The target is a DUF3301 domain-containing protein from Oceanospirillaceae.

Target sequence: MYLTLTDLLWWFLIALLGYSWWHGRGLKDAALRAVRKYCDSQDVQLLDESLVLSGIKPGRGDDGRLCLKRHYRFEFSSTGDERYPGTVEMVGRRIRRITLDTHRMPD

Starting antibody Fv, with heavy (H:) and light (L:) chains each numbered sequentially: VH: EVQLQQSGAELVKPGASVKLSCTSSGFTSTNSVMQWVKQRPEEGLEWIGRINVNSGNTKYDPKFQGKATITVDTSSNTAYLQLNSLTSEDTALYYCTREVYGDYFYKNYWGQGTLVTVSA VL: DIQMTQSPASLSASVGETVTITCRASGNVDDDVSWFQQKQGKSPQLLVYSLDNLADGVPSRFSGSGSGTQYSLKINSLQPEDFGTYYCQHSYNGLSTFGGGTKLEIK

Co-folded model of the target and the binder:
């Protein structure tokens, strides 16, 4: 059986999709660890231990190379009874910014 | 132009107390943790404790409970480390360090170190 | 208290080699492990935080990994400026401990 050009293209696309999916999972895990550390340092609790991807766009890193900027959303609590939004932005594989929305601190 | 500037070297007698300072300048974020680290000559790093500069909450390594007290003056952006009942084991270089989150890439800043020498 | 056992205590390698430094935690540190570099006469500098996140300005030849109680720092393609002493640190539950250090000497 000969491999056609179409067969090679499909195999390549499957590999590309698999790589992209695997790469995205690794970045999400790294972002989650960084967000958890940040929340602990700010004496707030990360809720649900999860990030929701809210945006992807192309951009440039600090070194000028093309990369993807990823925006994740999470929720946290400072009082135990209210949920507040937060965001994390990744530039390539590096955390650019973690932002906690305005929140009350416990007495 | 972010800097942590520590107070000058101290020469003190056993049994005395000393208060070291660490002044922050050039920081644009109020969300940070100040930490203190000890390094005896030719030895490794020892974590002393931390303070959340916004809430004033502190945590200490059990080894330094009662020995060290960390405070902060937010009006001057200055953290302090007070060491009590000094002994020769307290002769070391003391670093302050500050983590910056939430505005740009994660960064960790260290002061130049303050040498404390305890000598009779 | 959780102790960080770092190995090797001393390591000698040539420019261009790849080296790995390990830390074993005596208990659960929730993958909150950081790595620092200290050059002689200088303050320590952060390389990696929250397991595998690179600090700002750190070259990509540095990488962190691990899980459970075993963690490592890998330095690909050593450069002359990489010599010095490396420390691991955990920051579990708001408390922190440094490893004993690894002195990296370049042949």
């Amino acid at each position: 059986m000969y491999l056609t050009l179409t067969d090679l293209l499909w195999w390549f696309l499957i590999a590309l999709l698999g790589y992209s999916w695997w790469h995205g999972r690794g970045l999400k895990d790294a972002a989650l660890r960084a967000v958890r550390k940040y929340c602990d340092s700010q004496d707030v609790q990360l809720l649900d231990e999860s990030l929701v991807l809210s945006g992807i766009k192309p951009g440039r890193g600090d070194d000028g190379r093309l990369c993807l900027k990823r925006h994740y959303r999470f929720e946290f609590s400072s009082t135990g009874d209210e949920r507040y939004p937060g965001t994390v932005e990744m530039v390539g594989r590096r955390i650019r910014r973690i932002t906690l929305d305005t929140h009350r601190m416990p007495d | 132009e972010v800097q942590l500037q520590q107070s000058g070297a101290e020469l003190v007698k056993p049994g005395a107390s000393v208060k070291l300072s660490c002044t922050s300048s050039g920081f644009t974020s109020t969300n940070s943790v100040m930490q203190w680290v000890k390094q005896r000559p030719e030895e490794g790093l020892e974590w002393i404790g931390r303070i959340n500069v916004n809430s004033g909450n502190t945590k200490y390594d059990p080894k330094f409970q009662g020995k060290a007290t960390i405070t902060v003056d937010t009006s001057s952006n200055t953290a302090y480390l007070q060491l009590n009942s000094l002994t020769s084991e307290d002769t070391a270089l003391y670093y302050c360090t500050r983590e910056v989150y939430g505005d740009y890439f994660y960064k960790n800043y260290w002061g130049q170190g303050t040498l404390v020498t305890v000598s009779a | 208290d959780i102790q960080m056992t770092q190995s090797p205590a001393s390591l000698s390698a040539s420019v261009g080699e790849t080296v790995t430094i390990t830390c074993r935690a005596s208990g659960n540190v929730d993958d909150d492990v950081s790595w620092f570099q200290q050059k002689q006469g200088k303050s320590p500098q952060l390389l990696v935080y929250s397991l595998d996140n690179l600090a700002d300005g750190v070259p990509s030849r540095f990488s962190g990994s691990g899980s459970g109680t075993q963690y490592s720092l890998k330095i690909n393609s050593l450069q002359p400026e990489d010599f010095g002493t490396y420390y691991c640190q955990h920051s579990y539950n708001g408390l922190s401990t440094f490893g004993g250090g690894t002195k990296l000497e370049i042949k």

All structures and binding effects described here are computed, not measured.

## Round 1: L:Leu54

With L:Leu54 to Ala, predicted affinity holds steady against the starting design, which remains the reference, our best design so far. The CDR-L2 leucine rests against target Arg94, which alanine hardly reaches. A main-chain hydrogen bond between H:Phe105 and target Arg96 also disappears, so neither contact seems essential here.

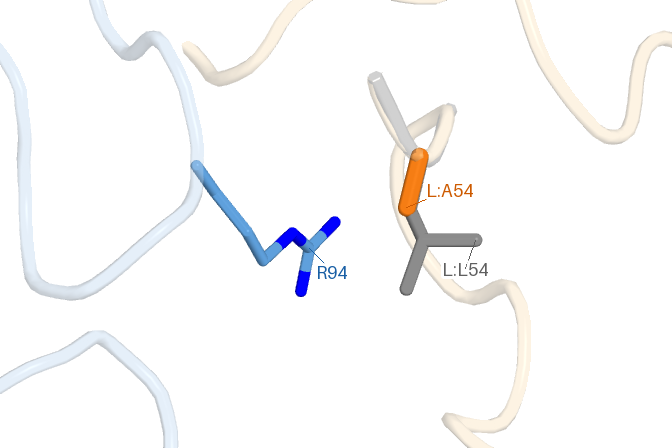
L:Leu54 (gray) to Ala (orange), beside target Arg94 (blue). Only one of the repeated predictions is pictured each time, with dashes for its possible hydrogen bonds; only those that persist from model to model count as bonds in the text.

## Round 2: H:Tyr101, H:Asp103 and L:Gly94

Built from the reference, the variant with H:Tyr101 to Trp, H:Asp103 to Thr and L:Gly94 to Leu is the weaker predicted binder and is dropped. In the reference's CDR-H3, H:Tyr101 lies against target Tyr38 and H:Asp103 makes a backbone hydrogen bond to target Arg97, while L:Gly94 in CDR-L3 has no consistent partner. The variant cannot be placed reliably on the target, and we cannot tell which substitution is responsible.

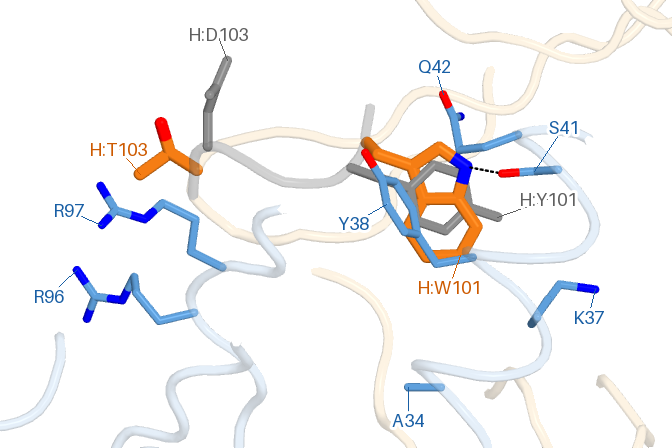
H:Tyr101 to Trp and H:Asp103 to Thr, with target Tyr38, Ser41, Arg96 and Arg97.

## Round 3: H:Tyr104

The prediction for H:Tyr104 to Arg is that binding is flat, so the reference stands. This CDR-H3 tyrosine hydrogen-bonds to target Arg96, backbone to backbone, whereas arginine only grazes it. Meanwhile H:Asn31 picks up target Tyr38 and H:Tyr101 reaches target Ile98, which may offset the loss.

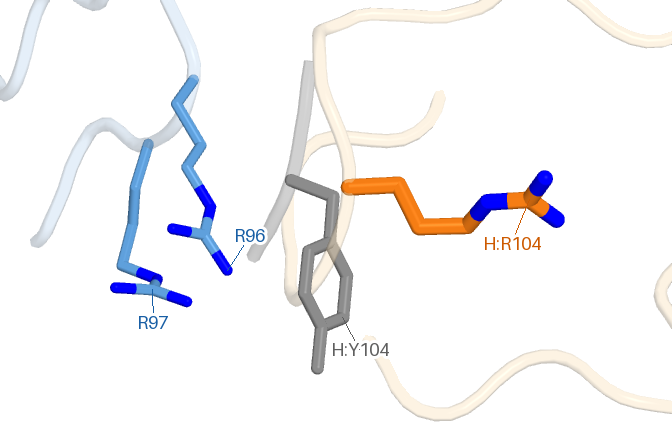
H:Tyr104 to Arg, near target Arg96 and Arg97.

## Round 4: H:Glu99, H:Tyr104 and L:Ser50

Against the reference, the combination of H:Glu99 to Asp, H:Tyr104 to Trp and L:Ser50 to Lys is predicted to bind far more weakly, and it is discarded. Beforehand, H:Glu99 in CDR-H3 just brushes target Lys37, H:Tyr104 bonds to the backbone of target Arg96, and L:Ser50 in CDR-L2 sits against target Arg33. No trustworthy complex emerges for the variant. A lysine beside that arginine could be repelled, but with three simultaneous substitutions this is only a guess.

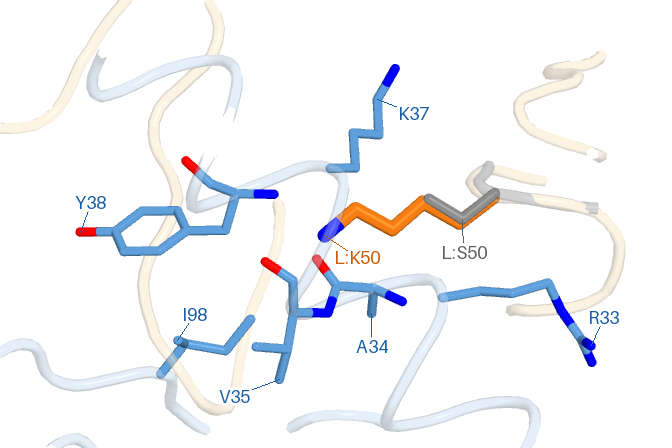
L:Ser50 to Lys, with the variant laid onto the earlier design's pose beside target Arg33, Ala34 and Lys37.

## Round 5: H:Tyr104

If the binder carries H:Tyr104 to Trp alone, its predicted affinity rises, and this becomes the reference. Tryptophan keeps the main-chain bond to target Arg96 and adds packing against target Asp62, Val91, Arg94 and Arg96. The broad indole probably covers the valine and the aliphatic stems of the arginines in a way that neither tyrosine nor arginine manages.

The neighbors adjust too. H:Asp103 gains salt bridges to target Arg96 and Arg97, and H:Tyr101 meets target Ser41, while H:Phe105 stops packing against target Arg94 and Arg96 and H:Asn52 loses its bond to target Asp43. The drop in round 4 therefore seems to come from the other substitutions, or from the combination.

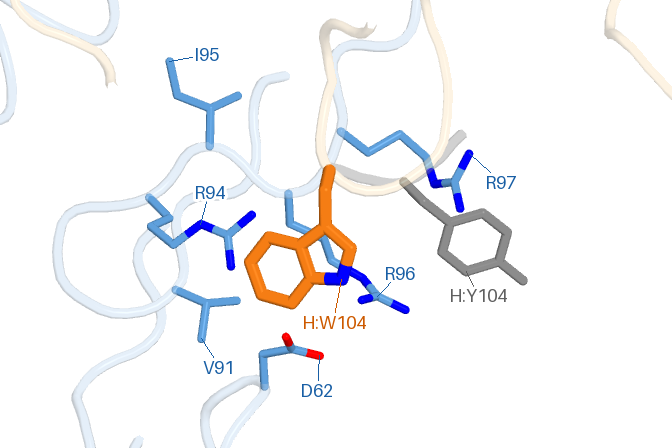
H:Tyr104 to Trp, among target Asp62, Val91, Arg94 and Arg96.

## Round 6: H:Asp103

Made from the new reference, the H:Asp103 to Tyr variant is the weaker binder by prediction, so aspartate stays. The carboxylate pairs with target Arg96 and Arg97, whereas tyrosine merely leans on Arg96. Ring packing is apparently a poor exchange for a negative charge beside adjacent arginines.

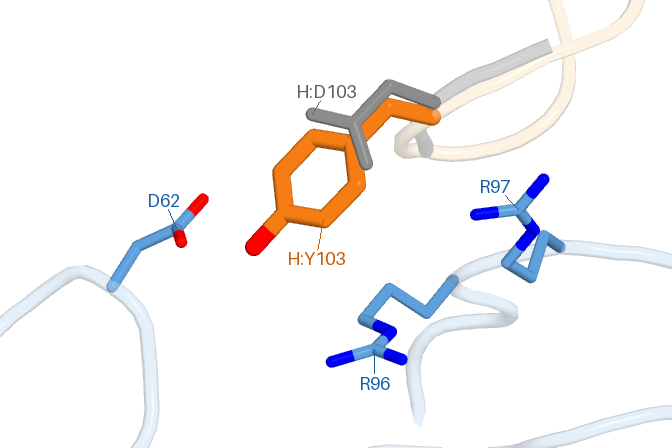
H:Asp103 to Tyr, with target Asp62, Arg96 and Arg97.

## Round 7: L:Asp52

For L:Asp52 to Gln, computed binding is essentially unchanged, and the substitution is not kept. The CDR-L2 aspartate forms a salt bridge with target Arg33, and glutamine retains only a glancing contact. This ion pair seems to contribute little overall, perhaps because water solvates the separated charges nearly as well.

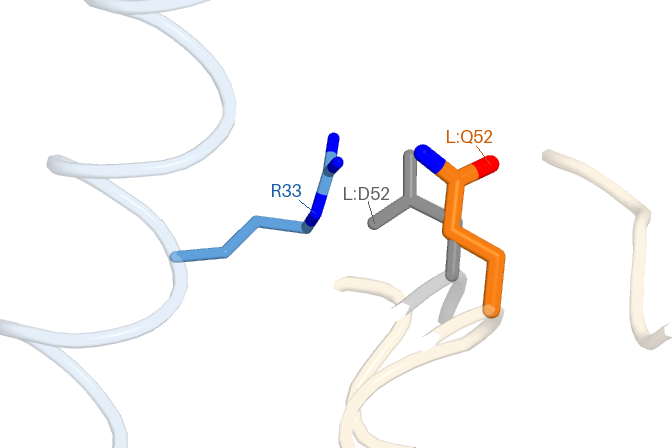
L:Asp52 to Gln, beside target Arg33.

## Round 8: H:Tyr101

Compared with the reference, H:Tyr101 to Arg is expected to bind much more weakly, and tyrosine is retained. The ring sits against Tyr38 and Ser41 on the target helix; with arginine, no dependable binding mode is found. Since this substitution comes alone, it marks the position as sensitive. Lost aromatic packing and a positive charge near target Lys37 are both plausible causes.

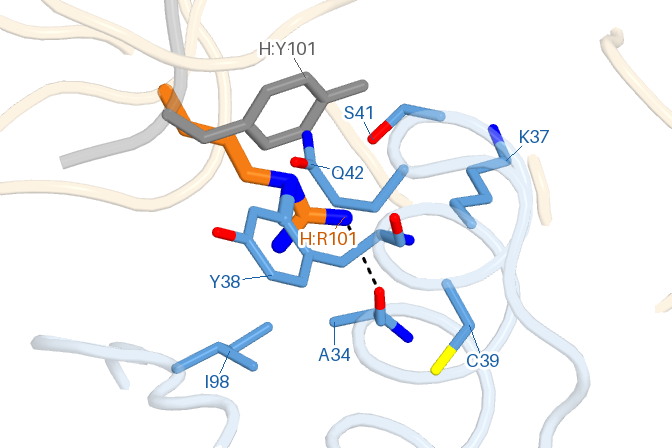
H:Tyr101 to Arg, with target Lys37, Tyr38, Ser41 and Ile98.

## Round 9: H:Arg50

Give the binder H:Arg50 to Glu and its modelled affinity stays about level, leaving the reference in place. The CDR-H2 arginine makes a salt bridge with target Asp43, while glutamate finds no lasting partner.

The pose also shifts. H:Asn31 and H:Asn52 lose hydrogen bonds to target Tyr38 and Ser41, and L:Asp30 loses its packing against target Arg36. In return, L:Asn53 bonds to the backbone of target Ala30, and L:Leu54 and L:Ala55 engage target Arg94. The tie may reflect one set of contacts replacing another.

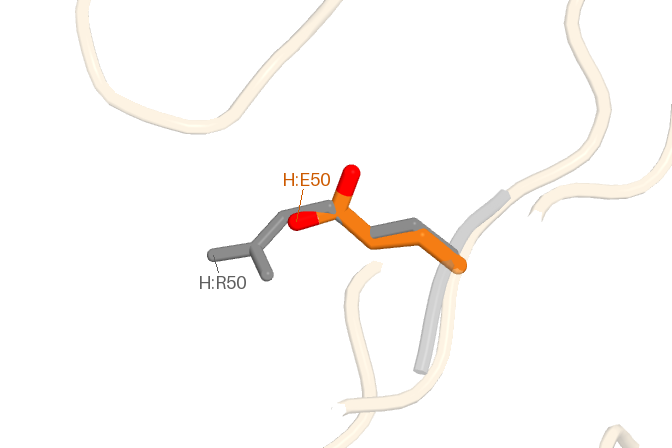
H:Arg50 to Glu, with the old binder laid onto the new pose and no target residue close enough to draw.

## Round 10: H:Ser55, L:Ser50 and L:Gly94

Adding H:Ser55 to Asn, L:Ser50 to Asp and L:Gly94 to Leu to the reference gives a weaker predicted binder, which is set aside. H:Asn55 in CDR-H2 turns a marginal contact with target Asp43 into a hydrogen bond, and H:Asn52 bonds there too. L:Asp50 makes a backbone hydrogen bond to target Arg33, which the serine only skims. L:Leu94 lies against target Asp40 but lacks glycine's backbone bond to it.

These mostly favorable-looking contacts do not explain the decline. Leucine against a carboxylate is a suspect, and it also appears in round 2, but it is not isolated in either.

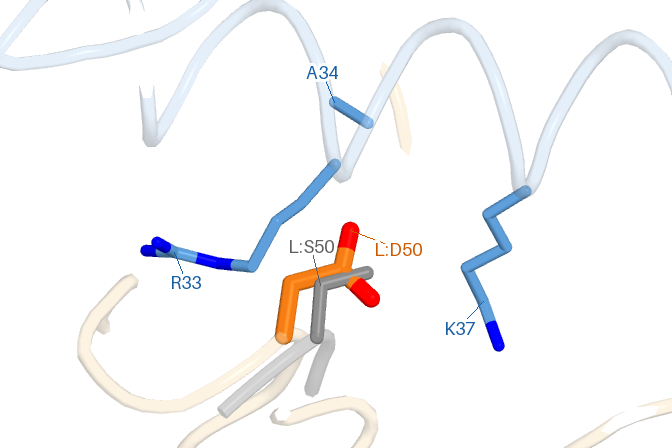
L:Ser50 to Asp, with target Arg33, Ala34 and Lys37.

## Round 11: L:Asp30

The call for L:Asp30 to Tyr is that predicted binding goes up, making this the reference. In CDR-L1, aspartate both lies against target Arg36 and forms a salt bridge with it. Tyrosine gives up the charge pair but keeps the packing, and its ring may offer the arginine a broader surface. Elsewhere, H:Tyr101 and H:Phe105 close onto target Lys37 and L:Asn93 gains a backbone hydrogen bond to target Asp40, so some of the benefit may be indirect.

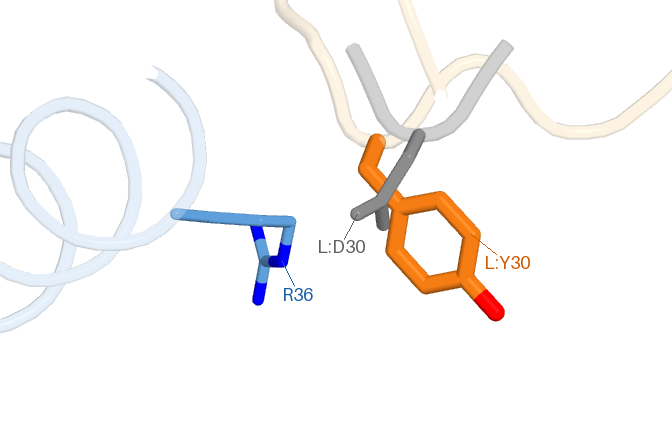
L:Asp30 to Tyr, beside target Arg36.

## Round 12: H:Phe105, L:Ser34 and L:Ser50

Set against the reference, the variant with H:Phe105 to Tyr, L:Ser34 to Ile and L:Ser50 to Asn is predicted to bind more tightly, and all three are carried forward. H:Phe105 in CDR-H3 spans the target's helix and strand, touching Ala34, Lys37, Tyr38, Ile95 and Ile98. Tyrosine keeps the alanine and isoleucines and adds a hydrogen bond to the Ala34 backbone.

L:Asn50 preserves the backbone bond that serine now makes to target Arg33, and adds hydrogen bonds to that arginine and to the backbone of target Ala30. L:Ile34 in CDR-L1 just reaches target Lys37, where serine has no regular contact. Farther off, H:Asn52 bonds to target Asp43 and L:Ser91 to target Lys37, while L:Asn93 loses its bond to target Asp40. The new bonds to the helix backbone are an attractive explanation, but the credit belongs to the group.

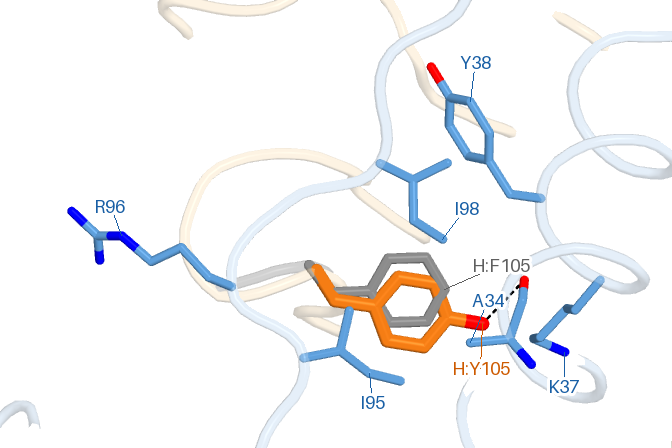
H:Phe105 to Tyr, among target Ala34, Lys37, Tyr38, Ile95 and Ile98.

## Round 13: H:Asn31

Should the binder carry H:Asn31 to Phe, its affinity is expected to hold, so the reference is unchanged. The CDR-H1 asparagine hydrogen-bonds to target Tyr38 and rests on target Gln42. Phenylalanine keeps only the latter contact, suggesting that the hydrogen bond is dispensable.

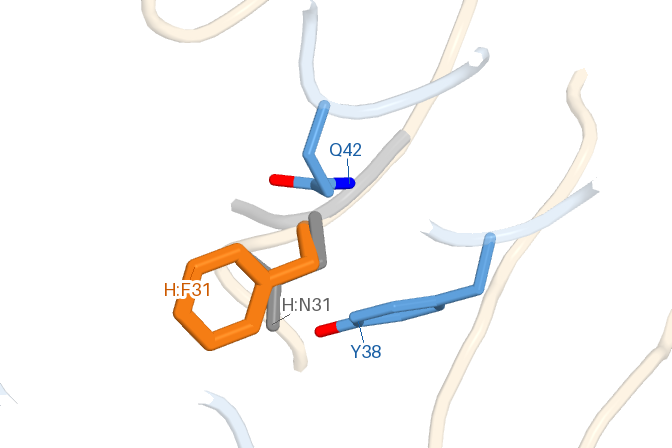
H:Asn31 to Phe, with target Tyr38 and Gln42.

## Round 14: H:Ser55

Derived from the reference, the H:Ser55 to Tyr variant is predicted to be neither stronger nor weaker, and serine stays. The serine hydrogen-bonds to target Asp43, whereas the longer tyrosine reaches target Met105 instead. H:Asn52 loses its bond to Asp43 as well. New nonpolar contact may roughly repay the lost polar ones.

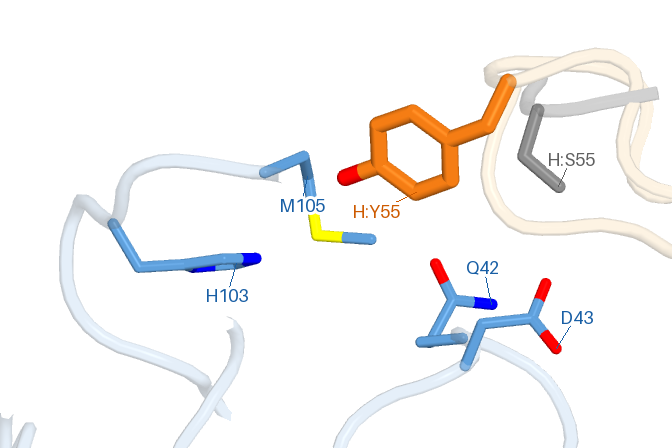
H:Ser55 to Tyr, with target Gln42, Asp43, His103 and Met105.

## Round 15: H:Asn52, H:Tyr101 and H:Asp103

For H:Asn52 to Gln, H:Tyr101 to Ser and H:Asp103 to Gln together, computed binding is sharply down, and none is kept. In the reference, H:Asn52 in CDR-H2 bonds to target Asp43 and the Ser41 backbone, H:Tyr101 covers target Lys37, Tyr38 and Ser41, and H:Asp103 pairs with target Arg96 and Arg97. The variant's placement is too uncertain to interpret. Removing both the ring and the charge is a likely cause, given rounds 6 and 8, though H:Gln52 may contribute.

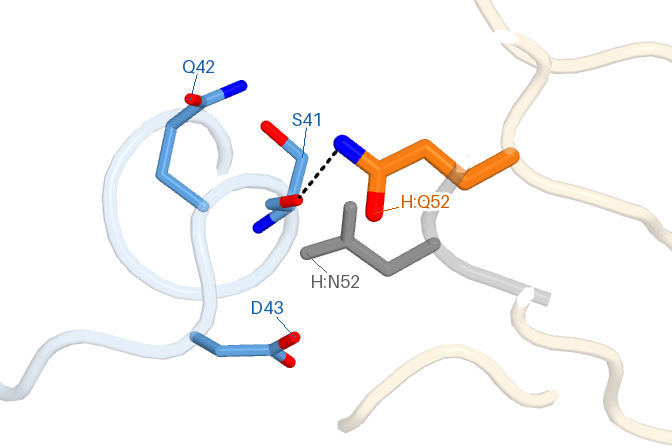
H:Asn52 to Gln, with target Ser41, Gln42 and Asp43.

## Round 16: L:Ile34

The L:Ile34 to Val variant and the reference are predicted to bind about equally, so isoleucine remains. Both side chains only brush target Lys37, which fits the indifference to one less carbon. L:Asn93 recovers its backbone bond to target Asp40, with no evident benefit.

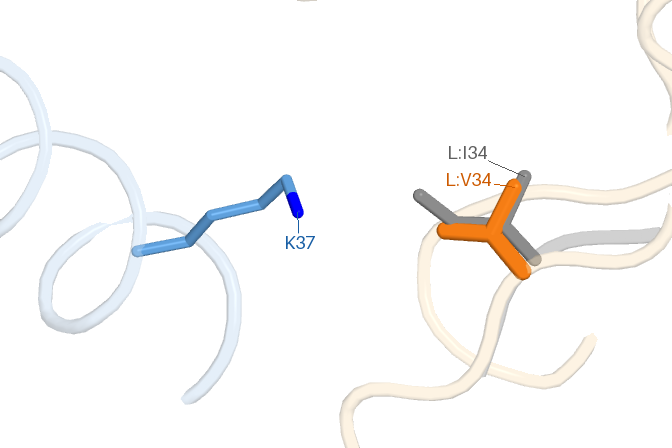
L:Ile34 to Val, near target Lys37.

## Round 17: L:Asp56

With L:Asp56 to Trp, modelled affinity stays roughly where it is, as does the reference. The CDR-L2 aspartate forms a salt bridge with target Arg94, while tryptophan makes only slight contact with target Asp62. The bridge appears expendable, and the indole seems to find little surface to cover.

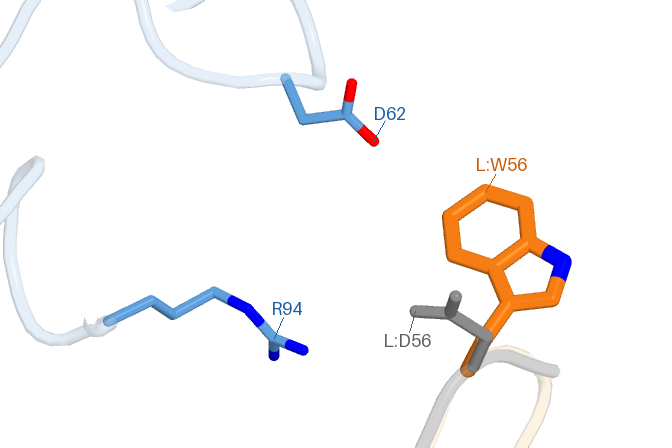
L:Asp56 to Trp, with target Asp62 and Arg94.

## Round 18: H:Asn31

Introducing H:Asn31 to Glu into the reference yields a predicted binder of similar strength, and it is not adopted. Asparagine's hydrogen bond to target Tyr38 and its packing against target Gln42 both fade to light touches. As with phenylalanine, little seems to depend on this side chain.

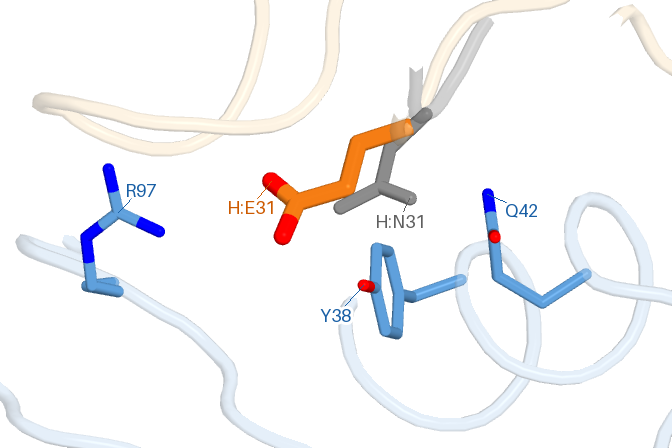
H:Asn31 to Glu, with target Tyr38, Gln42 and Arg97.

## What the target wants

The best design is the one from round 12, which differs from the start by H:Trp104, H:Tyr105, L:Tyr30, L:Ile34 and L:Asn50. It is predicted to bind far better than the starting Fv, with moderate confidence in the modelled interface.

Final sequences: VH: EVQLQQSGAELVKPGASVKLSCTSSGFTSTNSVMQWVKQRPEEGLEWIGRINVNSGNTKYDPKFQGKATITVDTSSNTAYLQLNSLTSEDTALYYCTREVYGDWYYKNYWGQGTLVTVSA VL: DIQMTQSPASLSASVGETVTITCRASGNVYDDVIWFQQKQGKSPQLLVYNLDNLADGVPSRFSGSGSGTQYSLKINSLQPEDFGTYYCQHSYNGLSTFGGGTKLEIK

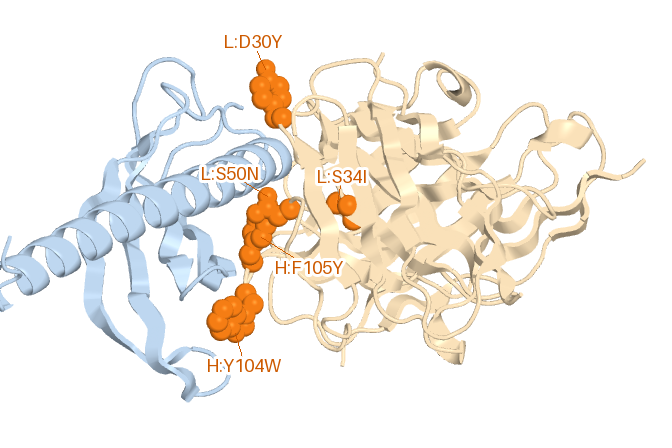
The whole final complex, with the target pale blue, the binder pale orange and the side chains that differ from the start as orange spheres.

The predictions favor a binder whose CDR-H3 engages both the target's helix around Ala34 to Ser41 and its arginine-rich strand at Arg94 to Ile98. The clearest preferences are tyrosine at H:101 against the helix, aspartate at H:103 beside target Arg96 and Arg97, and tryptophan at H:104 across target Val91 and the nearby arginines. In the light chain, tyrosine at L:30 is favored over aspartate against target Arg36. H:Tyr105 and L:Asn50, which hydrogen-bond to the helix backbone, are favored as a set with L:Ile34, where valine serves equally well.

Salt bridges need to be judged individually, since those from H:Arg50, L:Asp52 and L:Asp56 can each go with little predicted effect. H:31, H:55 and L:54 also tolerate the substitutions tried. The predictions argue against arginine at H:101 and against removing the charge at H:103. More tentatively, because they appear only in combinations, tryptophan or serine at H:101, a charged residue at L:50 and leucine at L:94 are also best avoided.